# Side-chain swaps in a nanobody designed against a Massilia Hpt domain

The target is an Hpt domain-containing protein from an unclassified Massilia, and the sequence used may represent one domain of it. The site consists of helical surfaces bearing nonpolar and basic side chains, together with a loop near the N-terminus.

Target sequence: MSAPDLQGKVDLMAKLFRGRLPVRFEKMNEALAACQAGAADPQAGLTELHRLLHSLAGAAGTFGLDGLGQQAKEIEHQVAALLANGQHSDADLARIGQALHTLQSKN

Starting nanobody (VHH): QVQLQESGGGLVQAGGSLRLSCAASGSTIRNKVIGWYRQAPGKQRELVAVIEGTFTVYADSVKGRFTISRDNAKNTVYLQMDSLRPEDTAVYYCNAKLYLDSPPDYWGQGTQVTVSS

Predicted structure:
């Protein structure tokens, strides 16, 4: 059992983390939009989306939101695979977009 | 590297008010998580208030009595403490994190608050 002061800190930081989730999701949606057809640099959009998902997975784990963290990590791996391929299709982006939407609706 | 300096502590009667300041230098606090902690003699340090952007969170023991705020132009975070009680007696520290999940924390040296009955 954690000491009461340590548990209180974790609870407060988790509340802060949850309150900021909409800001994180907004930035992910912006990064995904930057990957779409006609964008100036779709690979930069994917790189930013990967960074945001990696950060979300780490932070969620730190604050005891393991479900959110695992879901973010799964999407991160899908984006990393597209980056490793050096190319992506509209179908790939639709799949990532649906996964992000599902992540956001559950949180 | 962020350097933090607390000020505004002192001796105050129960029911009184104090405003603590945490002046930052070396980097802006605009995008940082800033928290106020306190440590009473013989107790562990506890988080009492935290701010990031427009979001604030308070420990139950101070909710409604303490207000955390910041002035980005002055690179300073404040803790307004109203309706002070003897149990609020502690050394108060400010803390800055660059990111919510960032390992490096930056701490000030603390300022003593003593609330007499």
């Amino acid at each position: 059992m954690s000491a009461p002061d340590l548990q209180g800190k974790v609870d407060l930081m988790a509340k802060l983390f949850r309150g900021r989730l909409p800001v994180r999701f907004e930035k992910m949606n912006e990064a995904l939009a930057a990957c779409q057809a006609g964008a100036a640099d779709p690979q930069a959009g994917l790189t930013e989306l990967h960074r945001l998902l990696h950060s979300l997975a780490g932070a969620a784990g730190t604050f005891g939101l393991d479900g959110l963290g695992q879901q973010a990590k799964e999407i991160e791996h899908q984006v990393a695979a597209l980056l490793a391929n050096g190319q992506h299709s509209d179908a790939d982006l639709a799949r990532i977009g649906q996964a992000l939407h599902t992540l956001q609706s559950k949180n | 590297q962020v350097q933090l300096q607390e000020s505004g502590g002192g001796l105050v009667q129960a029911g009184g008010s104090l405003r603590l300041s945490c002046a930052a230098s070396g980097s802006t606090i605009r995008n940082k998580v800033i928290g106020w902690y306190r440590q009473a003699p013989g107790k562990q340090r506890e988080l009492v208030a935290v701010i990031e952007g427009t979001f604030t969170v308070y420990a139950d023991s101070v909710k409604g009595r303490f207000t955390i705020s910041r002035d980005n132009a002055k690179n300073t975070v404040y803790l307004q403490m109203d309706s002070l009680r003897p149990e609020d007696t502690a050394v108060y520290y400010c803390n800055a994190k660059l990111y919510l999940d960032s390992p490096p924390d930056y701490w000030g040296q603390g300022t003593q608050v003593t609330v007499s009955s």

Every structure here is predicted, and every outcome is inferred from those structures, with nothing measured. Numbering is sequential along each chain and follows no antibody scheme. Target residues are marked as such, and all others belong to the binder.

In the starting model, framework residues Y37 and L47 lie against target K9. CDR2 covers target L12, K15, L16, G19 and R20, while CDR3 reaches target L16, F17, A59 and F63. Each variant is built on and compared with the baseline, the best design so far, and its swaps carry forward only where stated.

## CDR2 and CDR3 against the helices

D101E, in CDR3, scores about level with the baseline. Aspartate rests against target A59. The longer glutamate keeps that contact, reaches target F63, and adds a salt bridge to target R24 and a hydrogen bond to target S55. The cost of desolvating and ordering a flexible side chain may offset these additions.

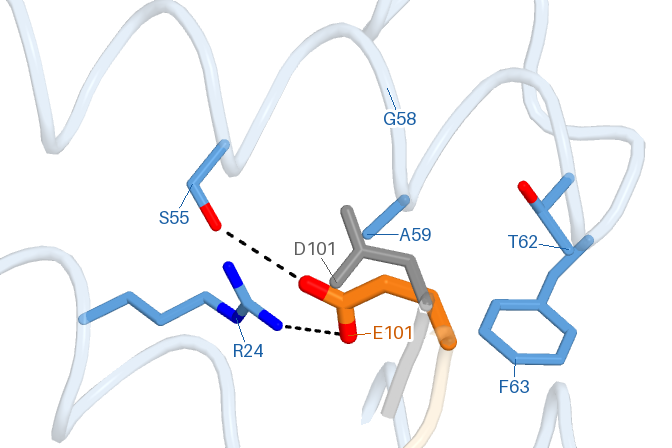
D101E near target R24, S55, A59 and F63, with the old side chain gray, the new one orange and target residues blue. Throughout, dashed lines are the polar contacts of just the one model drawn; the text counts only contacts that most of the models share.

V57Y, in CDR2, is strongly disfavored by the calculation. Valine sits against target L12, K15 and L16, whereas the tyrosine variant cannot be placed reliably on the target. A large aromatic ring probably does not fit this close to the helix.

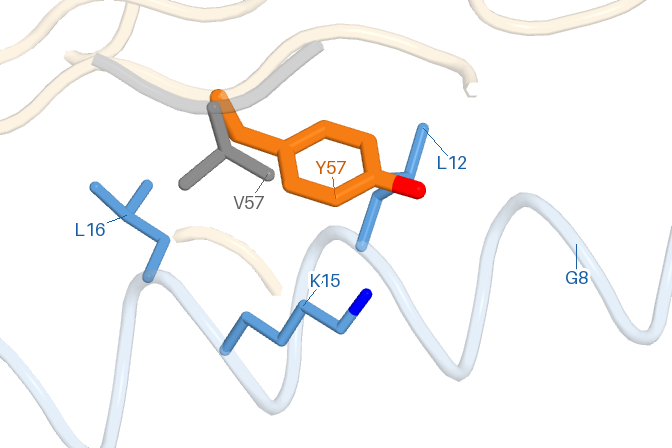
V57Y overlaid on the earlier pose, with target G8, L12, K15 and L16.

V57T+Y58I+L100K scores far below the baseline and yields no dependable binding geometry. It puts a hydroxyl at the V57 contact, shrinks a CDR2 residue that only grazes target L12, and places a charge where L100 meets target L16, F17 and F63. Polarity at nonpolar contacts is a plausible cause, but no single swap can be blamed.

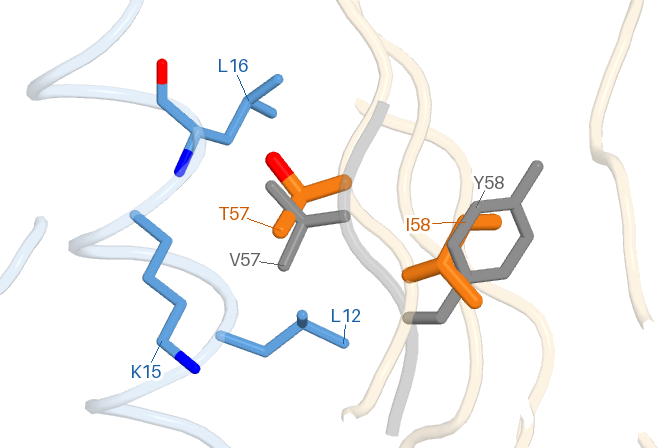
V57T and Y58I with target L12, K15 and L16.

D101N is predicted to be tolerated, with little net change. The neutral amide retains the contact with target A59 and also meets target T62 and F63, while an unfavorable approach between framework E46 and target D5 disappears. A negative charge therefore seems dispensable at position 101.

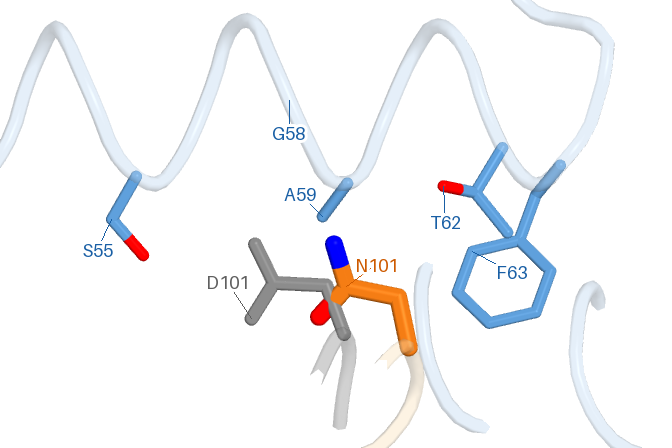
D101N beside target A59, T62 and F63.

## The CDR3 flank and the CDR2 face

P104V, in CDR3, is favored by the calculation and becomes the baseline. Neither proline nor valine makes a lasting contact with the target. E46 no longer lies near the like charge of target D5, but that also happens with D101N, without benefit. The contacts do not explain the gain, which might reflect altered loop conformation.

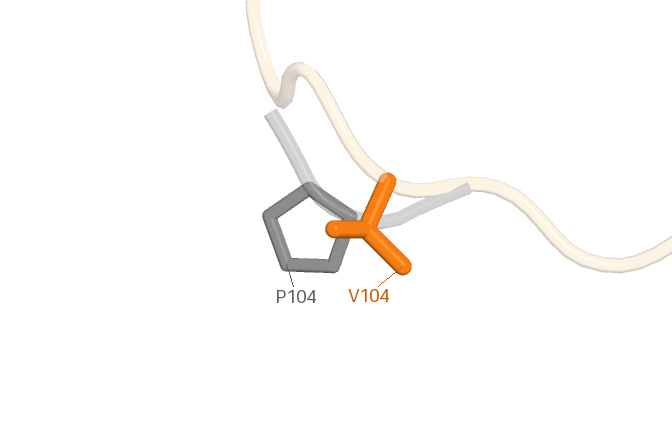
P104V, with no target residue near enough to be drawn.

V50R, in CDR2, has a large negative predicted effect. Valine lies against target M13 and L16, and with arginine the arrangement of the complex becomes uncertain. These nonpolar neighbors probably offer neither room for a long side chain nor compensation for its charge.

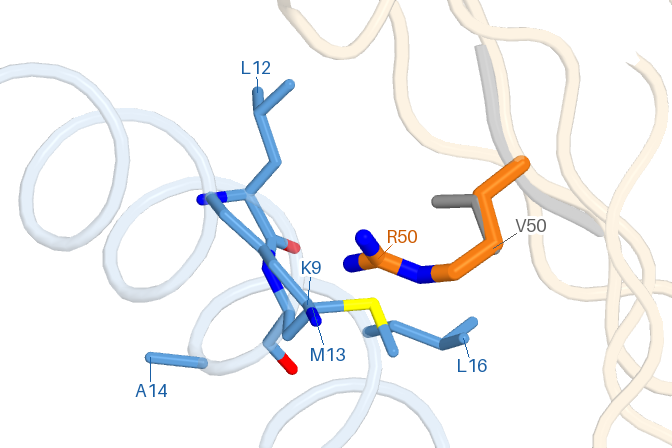
V50R overlaid on the earlier pose, with target K9, L12, M13 and L16.

F55L+Y58H+D101S scores below the baseline. In CDR2, leucine keeps the phenylalanine's contacts with target G19 and R20 and adds target L16, while position 58 remains marginal. D101 touches target A59, T62 and F63 in this baseline, but serine retains only the last. K97 also loses contact with target M13.

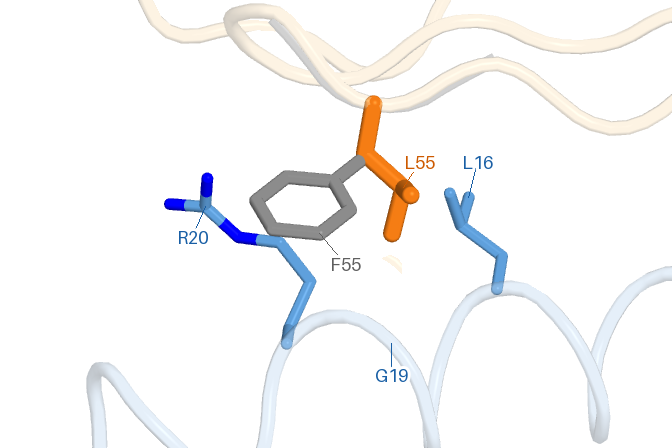
F55L from the combined variant, with target L16, G19 and R20.

F55L alone is also disfavored, so it could account for the preceding loss. Leucine again adds target L16, but L47 loses target M13 and D101 loses target A59. Exchanging the flat ring for leucine may shift the binder enough to loosen packing elsewhere.

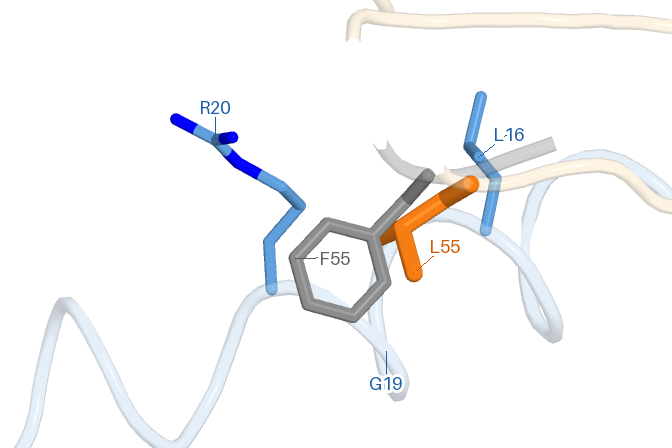
F55L alone, with target L16, G19 and R20.

V57I is predicted to be severely damaging. Isoleucine is only one methylene larger, yet valine's fit against target L12, K15 and L16 gives way to an uncertain placement of the binder. Together with V57Y, this suggests a tight size limit that even a conservative swap exceeds.

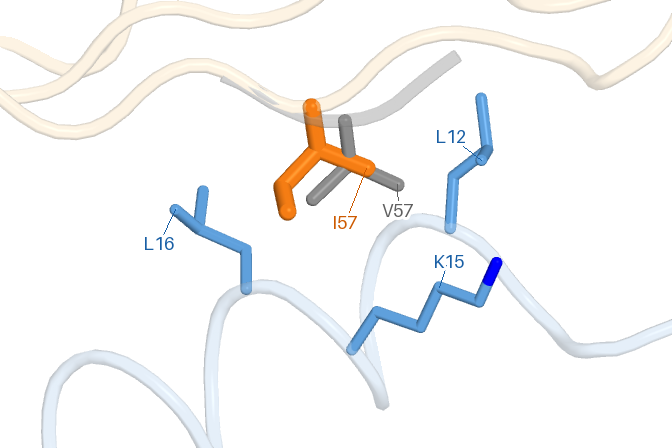
V57I beside target L12, K15 and L16.

## The surface around target L16

L100V, in CDR3, scores above the baseline and is carried forward alongside P104V. Valine gives up leucine's contact with target M13 but keeps target L16, F17 and F63, and F55 gains contact with target L16. A shorter side chain that is still nonpolar may let the neighboring loops settle better.

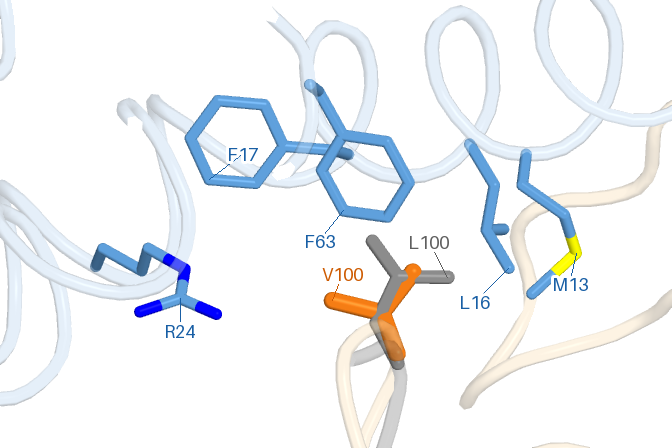
L100V among target M13, L16, F17 and F63.

E52Y+A59I+D101E is heavily disfavored, and no reliable complex emerges. In CDR2, E52 had packed against target L16 and R20 and formed a salt bridge with the latter, which tyrosine cannot do. The binder's A59 had only brushed target L12. The earlier tolerance of D101E points toward the CDR2 swaps, without separating them.

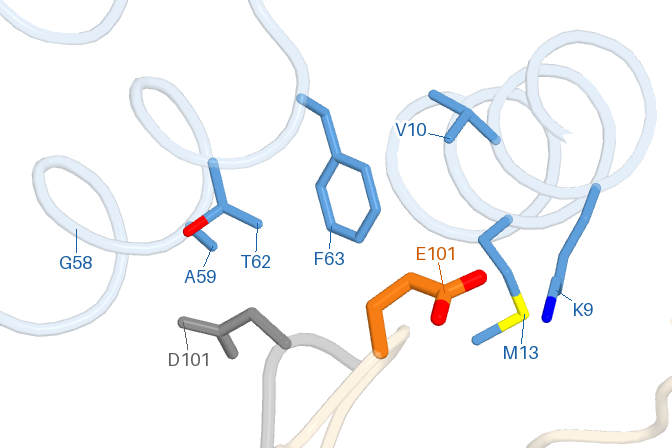
D101E from the combined variant, overlaid on the earlier pose near target A59, T62 and F63.

For V33L+E52D+D101L, the predicted effect is strongly negative, and the binder's position is unresolved. Leucine enlarges a CDR1 residue at the edge of target M13 and L16. Aspartate keeps the charge facing target R20 but shortens its reach, and position 101 turns nonpolar beside target A59, T62 and F63. Any of these could contribute.

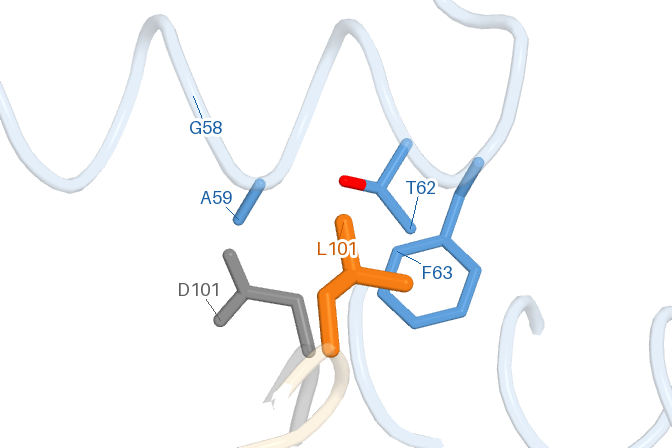
D101L from the combined variant, overlaid on the earlier pose near target G58, A59, T62 and F63.

Y58I scores about the same as the baseline. Both side chains make only glancing contact with target L12, so the ring appears to contribute little. This suggests that the loss with V57T+Y58I+L100K stems from one or both of the other swaps.

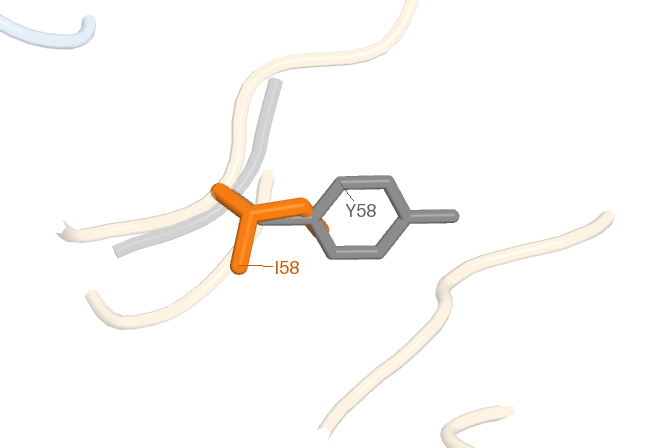
Y58I, with no target residue within drawing distance.

V50P is predicted to be tolerated but brings no gain. Proline preserves valine's contacts with target M13 and L16. Elsewhere, V57 loses target L12 and V100 loses target L16, and one like-charge pairing, K63 with target K15, is traded for another, K97 with target K9. Set against V50R, this suggests that position 50 suits compact nonpolar residues.

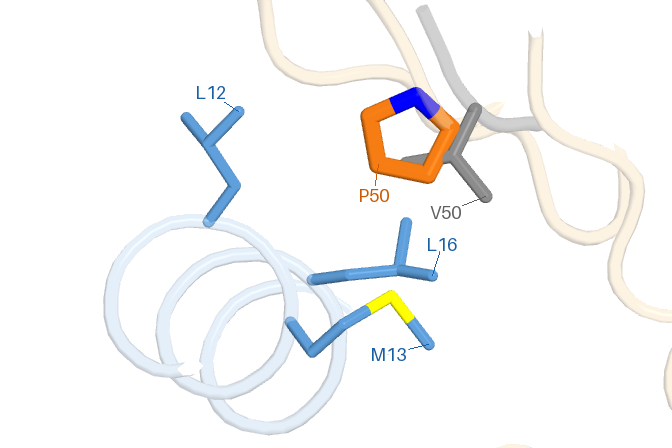
V50P beside target L12, M13 and L16.

E52R falls far below the baseline in the calculation. The glutamate that pairs with target R20 becomes a longer, positive residue, and the model no longer settles on a trustworthy orientation. Replacing a salt bridge with repulsion is the likely reason.

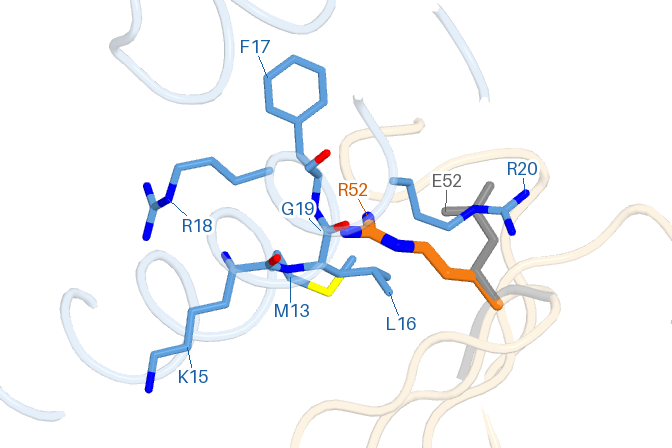
E52R overlaid on the earlier pose, with target L16, G19 and R20.

## CDR3 at target F17 and F63

V100T is strongly disfavored. Valine touches target L16, F17 and F63, while the threonine variant has no well-defined placement. Because the two residues are nearly the same shape, the probable cause is a hydroxyl replacing a methyl group in nonpolar surroundings.

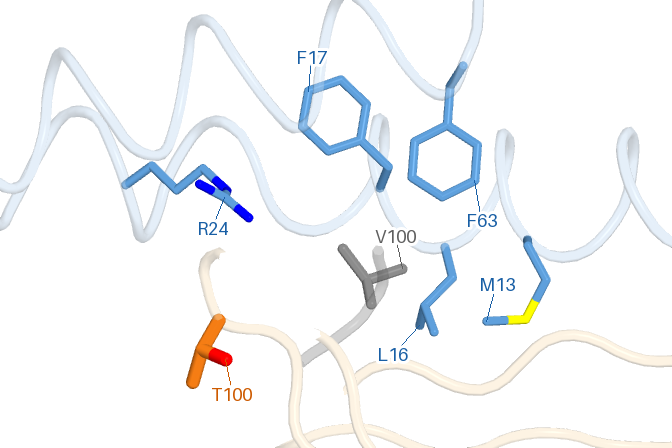
V100T overlaid on the earlier pose, with target L16, F17 and F63.

D101G is predicted to be highly damaging. Aspartate rests on target A59, T62 and F63, whereas glycine scarcely reaches the latter two. Since glutamate and asparagine are tolerated, lost packing or added backbone flexibility is a likelier explanation than lost charge.

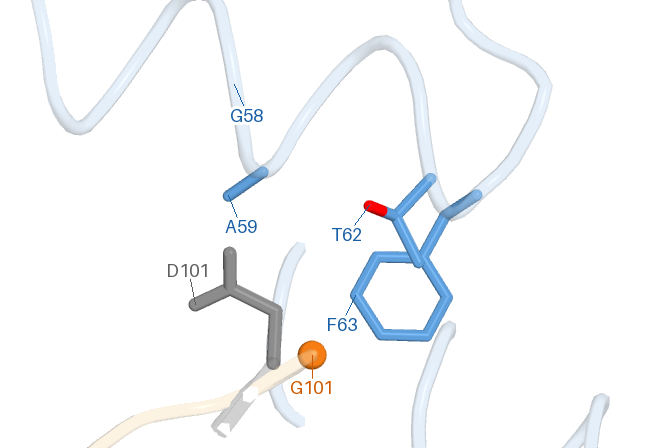
D101G beside target G58, A59, T62 and F63.

V100E scores far below the baseline. No credible docking remains when a carboxylate replaces valine against target L16, F17 and F63. As with threonine, burying a polar group seems costly here, and nearby target R24 apparently does not compensate.

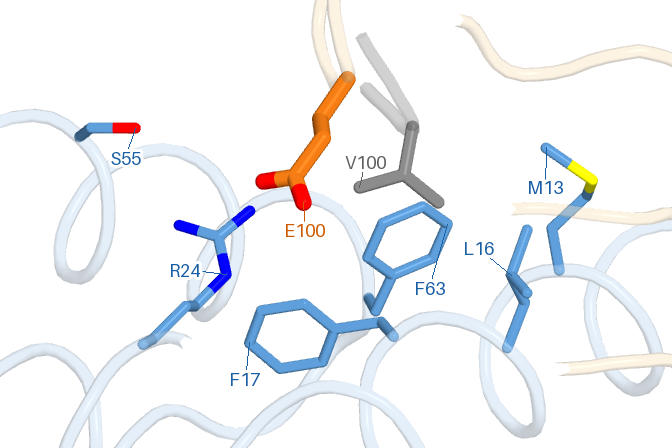
V100E overlaid on the earlier pose, with target L16, F17, R24 and F63.

## The edges at target K9 and R20

T54D+F55V+D105E is predicted to be advantageous and becomes the baseline. Position 54 only skims target R20 before and after, and V55 retains the ring's contacts with target L16, G19 and R20. In CDR3, E105 forms a salt bridge with target K9, where the shorter aspartate had no lasting contact. V33 gains target L16 as V100 loses it, and K97 approaches the like charge of target K9. The new salt bridge may help, but none of these swaps is tested alone.

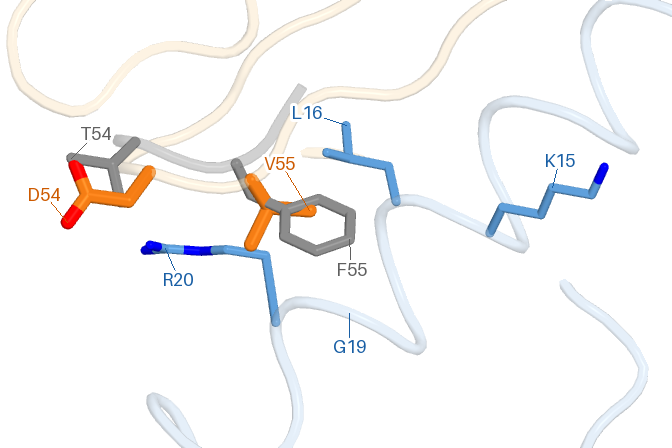
F55V and T54D with target K15, L16, G19 and R20.

## The whole interface

The best design overall carries T54D+F55V+L100V+P104V+D105E. It scores far above the starting nanobody, and its interface is predicted with confidence.

Final sequence: QVQLQESGGGLVQAGGSLRLSCAASGSTIRNKVIGWYRQAPGKQRELVAVIEGDVTVYADSVKGRFTISRDNAKNTVYLQMDSLRPEDTAVYYCNAKLYVDSPVEYWGQGTQVTVSS

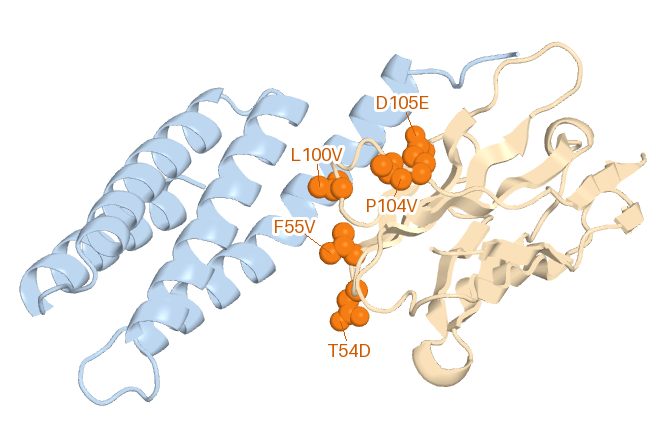
The final complex, with the target pale blue, the binder pale orange and side chains that differ from the start as orange spheres.

Against this target, the predictions favor compact nonpolar side chains over the patch formed by target L12, M13, L16, F17 and F63. Valine is preferred at binder positions 57 and 100, and either valine or proline serves at 50. Framework Y37 and L47 extend the packing to target K9, although neither is varied.

Around that patch, the favored design pairs acids with the target's basic residues: E52 with target R20 and, on evidence from a combined variant only, E105 with target K9. Position 101 accepts aspartate, asparagine or glutamate against target A59 and F63. Valine is favored over proline at 104 despite having no steady contact, while D54 and V55 are supported only together with E105.

The predictions argue against enlarging V57, placing arginine at 50 or 52, using leucine at 55, putting a polar or charged group at 100, and reducing 101 to glycine. They appear to reward close fit and matched polarity more than additional contacts.